Substitutions in a nanobody against excinuclease ABC subunit C

The target is excinuclease ABC subunit C from Microbacterium, a DNA repair protein, and the sequence used may represent just one domain of it.

Target sequence: MPFTYILRCADGTFYAGSTRDLGRRIEQHEAGMGSAYTRRRLPVELAWSGEFERIDDAFAWEKRIQGWSHAKREAFILGGIDAVRGWSVRTRHSP

The site combines strand residues with a helix and its adjoining loop, and offers both charged and hydrophobic side chains. The binder is a nanobody of 113 residues.

Starting design: QVQLQESGGGLVQAGGSLRLSCAASGNIFRLYPMGWYRQAPGKEREFVAAIYSSGSTKYADSVKGRFTISRDNAKNTVYLQMNSLKPEDTAVYYCASGGRFYWGQGTQVTVSS

Backbone model:
């Protein structure tokens, strides 16, 4: 089953990815073999994952999460989709 | 799959304390943030507290300074120490995993005035 996942990095930032094998992918990241971003920010820990029927759907969610601010990602990790529904108070325009 | 077993609820007077426990089976304890949610009758479930596998914590504003979340990795158990309890804290408290939002059966906390 495909997954979207979020890792919390040592510097407090979040990394989003997608994979068909979550356990193996997390091990790769922990070993410094996952990505350049996470390799420079070890240790990492799993913060969230979501399971999908299709990898294309998991990838679409990865891209959606990658567009979020740090604060929105953390709200999602802690409270799920309901916590980010109505996250409209963020300005989309420079006033 | 994963089982979460809450315990430690009960009846307590306002100003009192309770300690909730949540024992987790399977490997989710070590992989995901663990947390507590609560639901009062007729209200939506709300976030109370969470703890990451690293030990970092987050709290709802309504419980900051009164509640403390902790974990014991050797026992695969997460705790919620609840101090200075108020009648507004009356609810069923659920242990949850952030990964897939599994909930246990819940434990009732009733705070009388």

Residues are numbered sequentially along each chain, not by an antibody scheme. All structures and binding changes here come from a computer model's assessment of each interface, and none is measured. Each variant is made from and compared with the working design, meaning the best design so far.

Q: G98D puts an aspartate in the binder's CDR3, replacing a glycine that only grazes target W48. Is the binder predicted to become less sticky?

A: Yes, less sticky in the model, and the starting design stays. The variant cannot be placed reliably on the target. A charged side chain may fit poorly beside the tryptophan, or the loop may need glycine's flexibility.

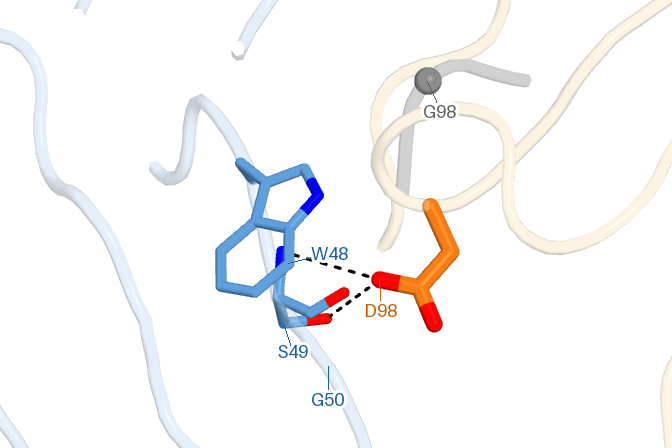
G98D is shown near target W48, S49 and G50, with the old residue in gray, the new one in orange and target residues in blue. In every panel, a dashed line is a polar contact in that particular model; a bond that most other predictions lack is treated as absent in the text.

Q: L31N and F101R come together. Binder L31 in CDR1 brushes target L46, while F101 in CDR3 rests against target W48, G79 and G80. Should this variant be considered a downgrade?

A: No, it is a predicted upgrade, and both substitutions enter the working design. N31 still only brushes L46, and R101 makes no consistent contact. The contacts do not explain the gain, and neither substitution can be credited alone.

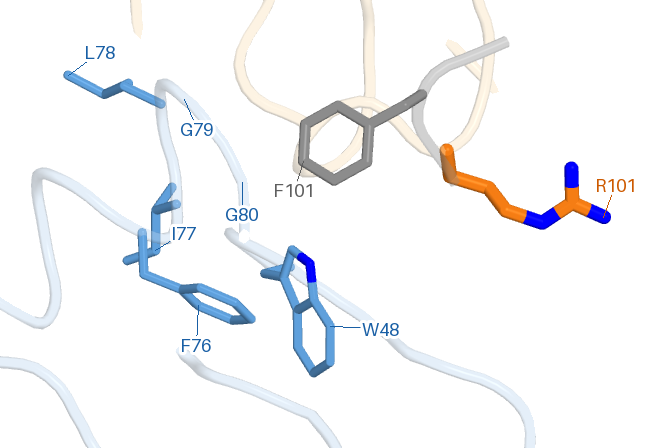
F101R is shown with target W48 and the stretch from F76 to G80.

Q: S54Y replaces a CDR2 serine that hydrogen bonds to target R8 and E45, and also bonds to E45 through its backbone. In the model, does it tighten or loosen the complex?

A: It loosens the modelled complex greatly, so S54 stays. No dependable binding arrangement emerges. The aromatic ring is probably too bulky for this closely bonded polar spot.

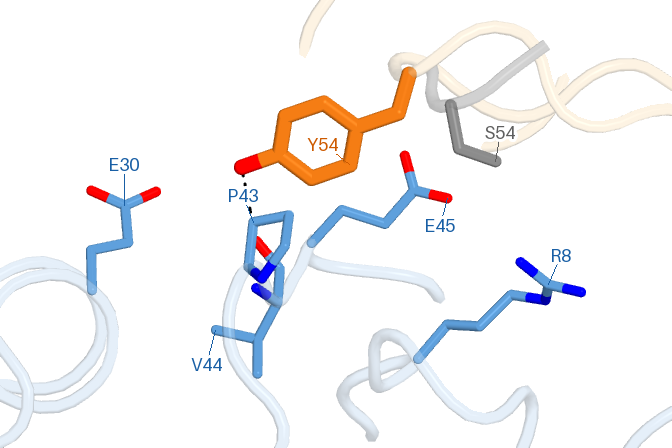
S54Y is shown with target R8, E45 and nearby residues.

Q: P33G and Y52R are made together. Binder P33 in CDR1 lies against target A47, while Y52 in CDR2 lies along target R8 and E45 and hydrogen bonds to E74. Does the pair enhance predicted binding?

A: No, it sharply reduces predicted binding, and both are dropped. The binder's placement becomes uncertain. Glycine could slacken CDR1 and arginine could repel target R8, but the two effects cannot be separated.

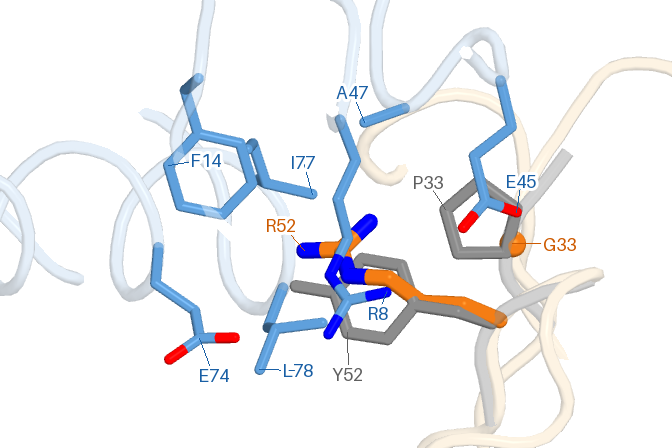
P33G and Y52R are laid onto the earlier design's pose, near target R8, E45, A47 and E74.

Q: Y52F removes just the hydroxyl from the binder tyrosine that contacts target R8, E45 and E74. Which word fits its predicted binding, stronger or weaker?

A: Much weaker in the prediction, so Y52 stays. The model finds no convincing fit even though the ring remains. This suggests that the hydroxyl matters, probably through its hydrogen bond to E74.

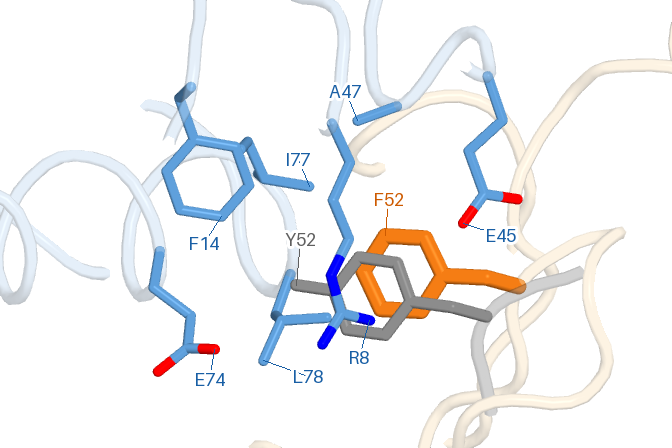
Y52F is shown among target R8, E45, E74 and L78.

Q: G99W puts tryptophan in place of a CDR3 glycine that lightly touches target A47, W48 and I77. What is the expected binding outcome?

A: Likely impaired relative to the working design, which keeps G99. The variant has no reliable pose. So large a side chain may crowd the space between the loop and the target.

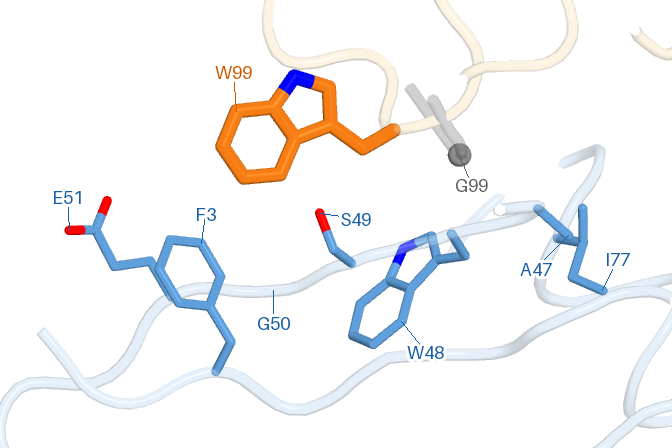
G99W is shown near target A47, W48, S49 and I77.

Q: K58N changes a CDR2 lysine that leans on target E74 and L78 and forms a salt bridge with E74. Does the modelled binder become less sticky?

A: Yes, it is predicted to be far less sticky, and K58 stays. The new contacts cannot be assigned with confidence. Asparagine is short and neutral, so it presumably gives up both the charge pairing and the packing of lysine's long hydrocarbon stem.

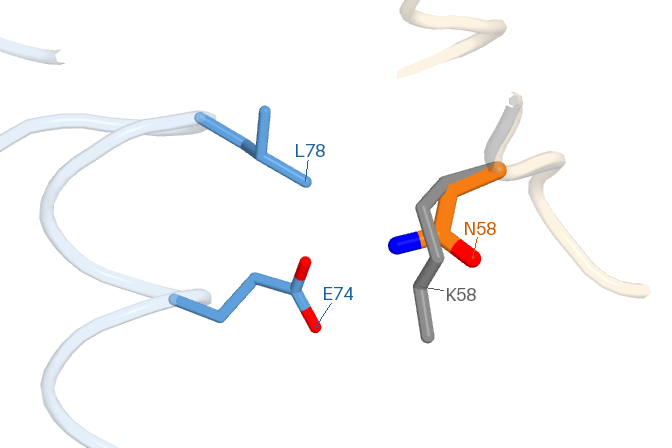
K58N is laid onto the earlier design's pose beside target E74 and L78.

Q: S56R replaces a CDR2 serine that hydrogen bonds to target R8. Does this count as a downgrade from the working design?

A: Yes, a predicted downgrade, and S56 is retained. The model cannot position the variant securely. Serine can accept a hydrogen bond from R8, whereas arginine would probably lose that bond and bring two positive charges together.

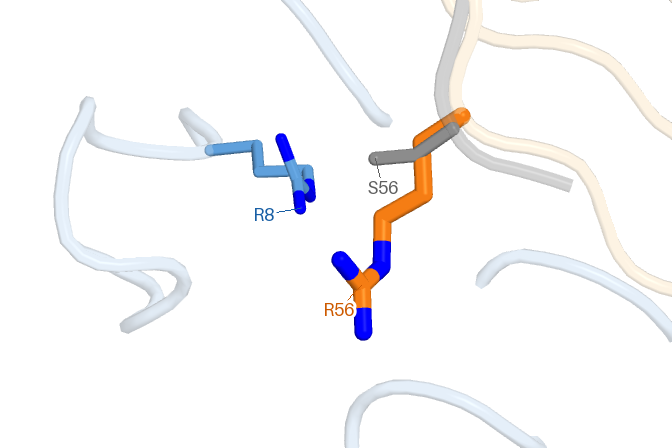
S56R is shown beside target R8.

Q: Y52L puts leucine in place of the binder tyrosine that sits against target R8 and E45 and bonds to E74. Does the computed complex tighten or loosen?

A: The computed complex loosens greatly, and the variant is set aside. No trustworthy pose remains. Leucine has neither a flat ring nor a hydroxyl, so hydrophobic bulk alone appears insufficient here.

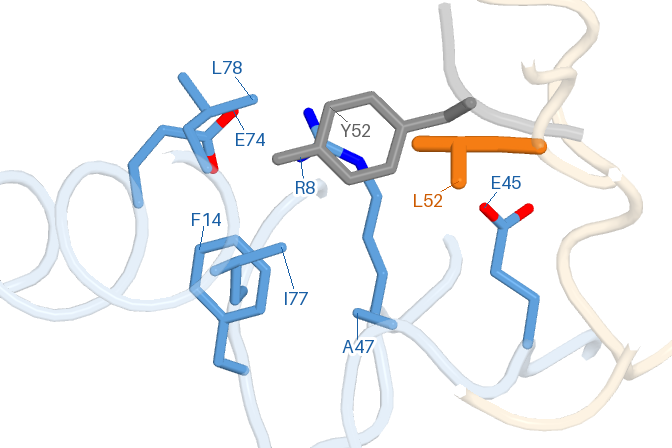
Y52L is shown with target R8, E45, E74 and L78.

Q: Y52E exchanges the same tyrosine, with its contacts to target R8, E45 and E74, for an acid. Does this enhance binding in the model?

A: No, predicted binding falls steeply, and Y52 stays. The binding geometry is unresolved. Glutamate could in principle pair with R8, but it would also sit near two target acids and could not normally donate tyrosine's hydrogen bond.

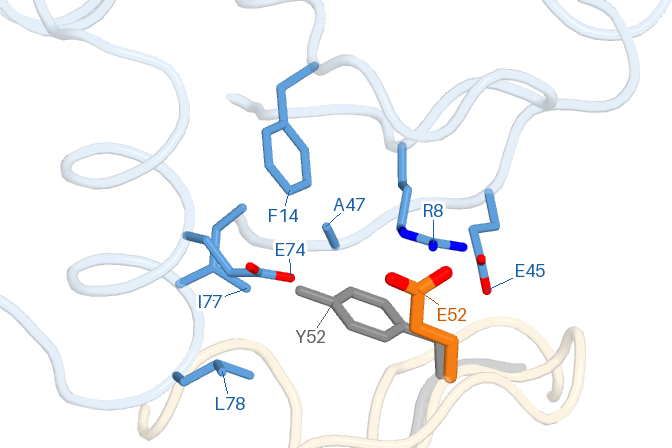
Y52E is laid onto the earlier design's pose among target R8, E45 and E74.

Q: S54T adds a methyl group to the binder serine that hydrogen bonds to target R8 and E45. Is binding expected to be stronger or weaker?

A: Weaker, by prediction, so it is not carried forward. The model settles on no clear placement. Threonine keeps a hydroxyl, which points to its branched shape as the likely problem, consistent with the larger loss for bulky tyrosine.

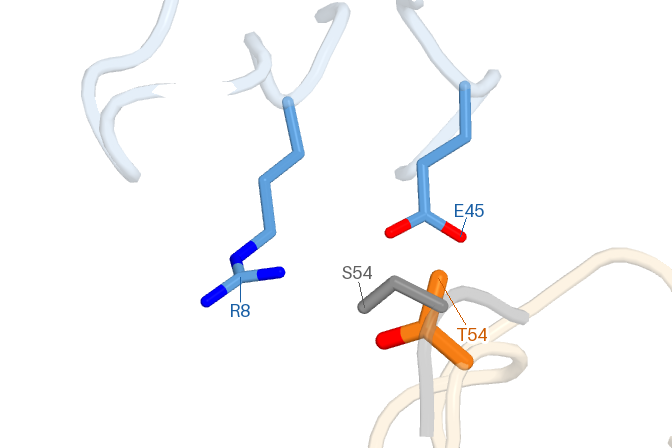
S54T is shown beside target R8 and E45.

Q: Y32Q replaces a CDR1 tyrosine that rests on target L46 in the working design. What binding outcome is expected?

A: Likely comparable, and the working design keeps Y32. Q32 makes only glancing contact with target L46 and S49. Since the ring's packing goes at no evident cost, it seems to bring little net benefit.

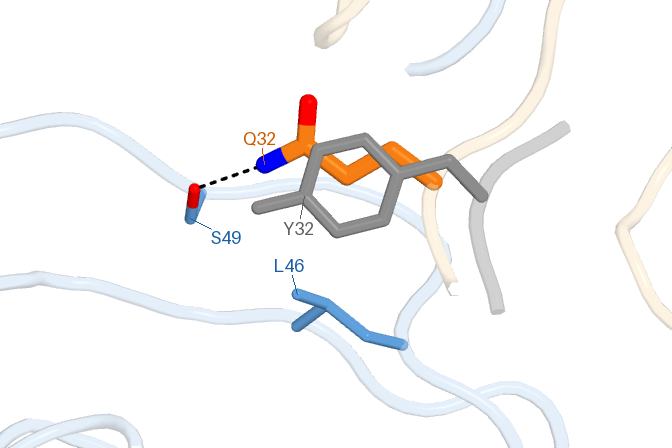
Y32Q is shown with target L46 and S49.

Q: S54D puts aspartate where the binder's serine hydrogen bonds to target R8 and E45. Is the binder predicted to become less sticky?

A: No, it becomes stickier in the model, and S54D joins the working design. D54 forms a salt bridge with R8 in place of serine's bonds to R8 and E45. A compact acid apparently gains more from the arginine than it gives up, whereas threonine and tyrosine add bulk with no compensating charge.

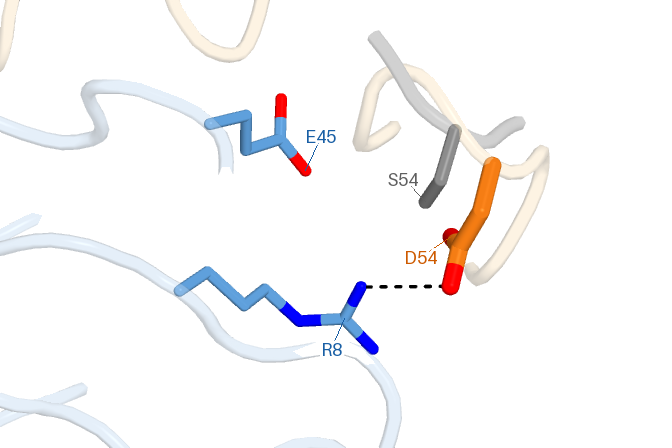
S54D is shown beside target R8 and E45.

Q: K58Y replaces the binder lysine that pairs with target E74 and lies against L78. Should the variant be considered a downgrade?

A: Yes, a large predicted downgrade, so K58 remains. There is no reliable structure to inspect. Tyrosine could offer L78 a hydrophobic surface, but like asparagine it is uncharged, which suggests that the salt bridge is central to this position.

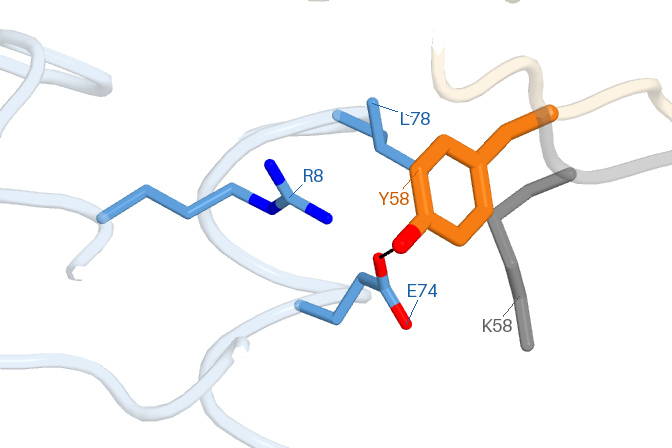
K58Y is shown near target R8, E74 and L78.

Q: Y32G removes the CDR1 side chain that rests on target L46. In the model, does this tighten or loosen the complex?

A: It tightens the modelled complex, and Y32G is carried forward. G32 only skims target L46 and A47, but neighbouring binder P33 gains packing against target I77. Glycine may let the loop settle in a way that neither tyrosine nor glutamine allows.

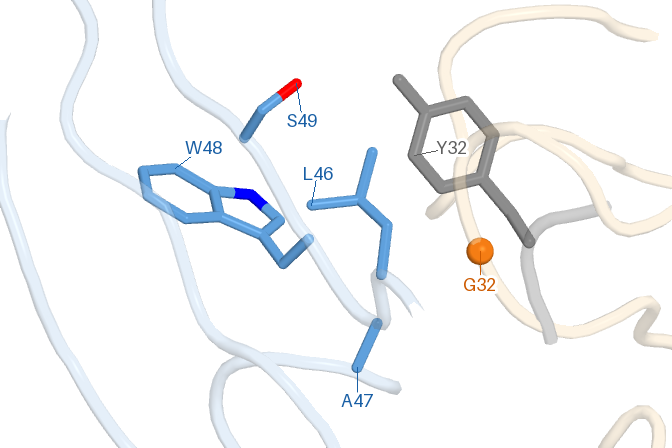
Y32G is shown with target L46, A47, W48 and S49.

Q: G32F puts a ring back at that binder position, where glycine skims target L46 and A47. Does it enhance predicted binding?

A: No, it greatly reduces predicted binding, and G32 stays. F32 presses against L46, but binder P33 loses its contact with target I77. The reversal supports the idea that a large side chain here hinders the seating of the loop, even while making a contact of its own.

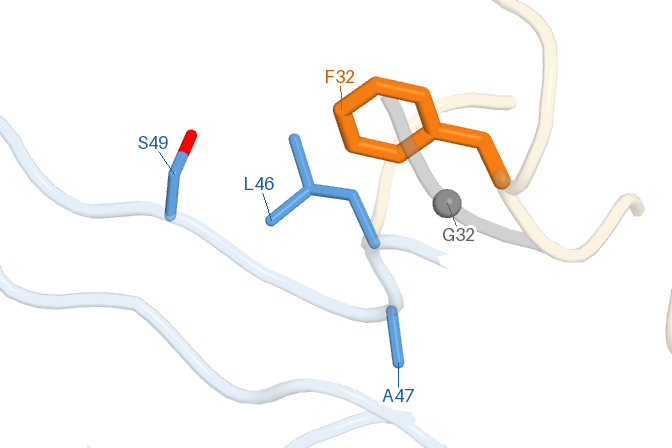
G32F is shown with target L46, A47 and S49.

Q: G99P puts proline in place of the CDR3 glycine, which now lightly touches target A47 and W48. Is modelled binding stronger or weaker?

A: Stronger in the model, and G99P is kept. P99 nestles against target L46 and W48, and its backbone hydrogen bonds to that of target S49. The binder also shifts, so that its F29 meets target G23 and L46 and its R30 forms a salt bridge with target E30. Binder P33 and R100 lose their packing on target I77 and G79 respectively, while binder E44 no longer sits close to the like charge of target D82. Proline's compact ring may fit and stiffen the loop where tryptophan, tried in an earlier working design, is too large. Part of the gain may come from the shift.

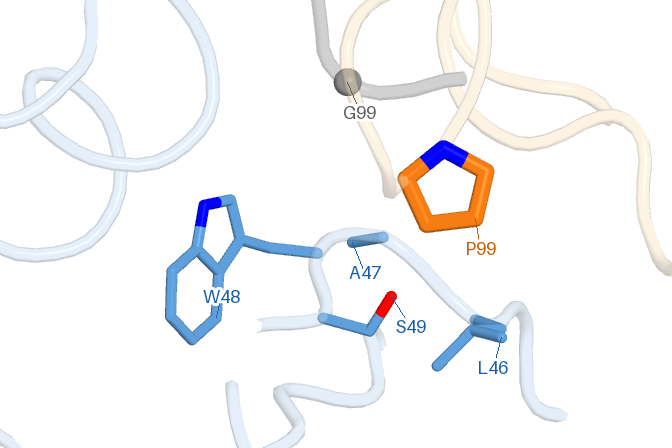
G99P is shown with target L46, A47, W48 and S49.

The best design overall carries L31N, Y32G, S54D, G99P and F101R. It is predicted to bind far better than the starting design, and its interface is modelled with confidence.

Final design: QVQLQESGGGLVQAGGSLRLSCAASGNIFRNGPMGWYRQAPGKEREFVAAIYSDGSTKYADSVKGRFTISRDNAKNTVYLQMNSLKPEDTAVYYCASGPRRYWGQGTQVTVSS

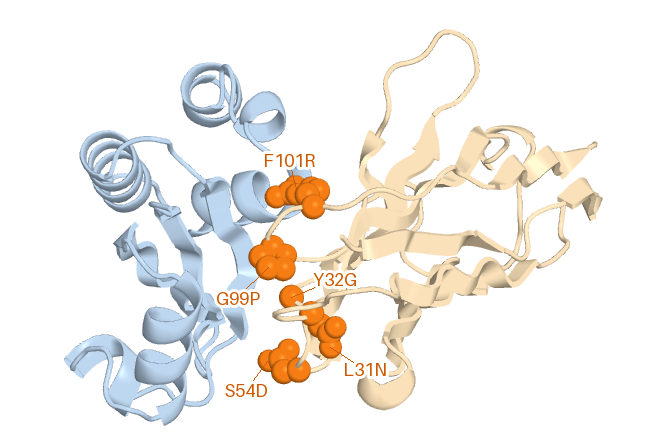
The final complex is shown with the target in pale blue, the binder in pale orange and side chains that differ from the start as orange spheres.

Against this target, the predictions favor a CDR2 matched to the charged residues R8, E45 and E74. On the binder, that means tyrosine at 52 with both ring and hydroxyl, lysine at 58 to pair with target E74, and aspartate at 54 and serine at 56 to engage target R8. Binder S53 hydrogen bonds to target E45, and binder Y37, F47, A50 and R101 gather around target L78 in the final model, although none of these is tested alone.

Along the target strand from L46 to S49, the predictions favor compact binder residues, with glycine at 32 and proline at 99. In that arrangement, binder P33 rests on target A47, F29 covers target G23, I26 and L46, and R30 pairs with target E30. The predictions argue against replacing binder Y52, removing the charge at 58, and introducing tyrosine or threonine at 54, arginine at 56, aspartate at 98, or large aromatic side chains at 32 and 99.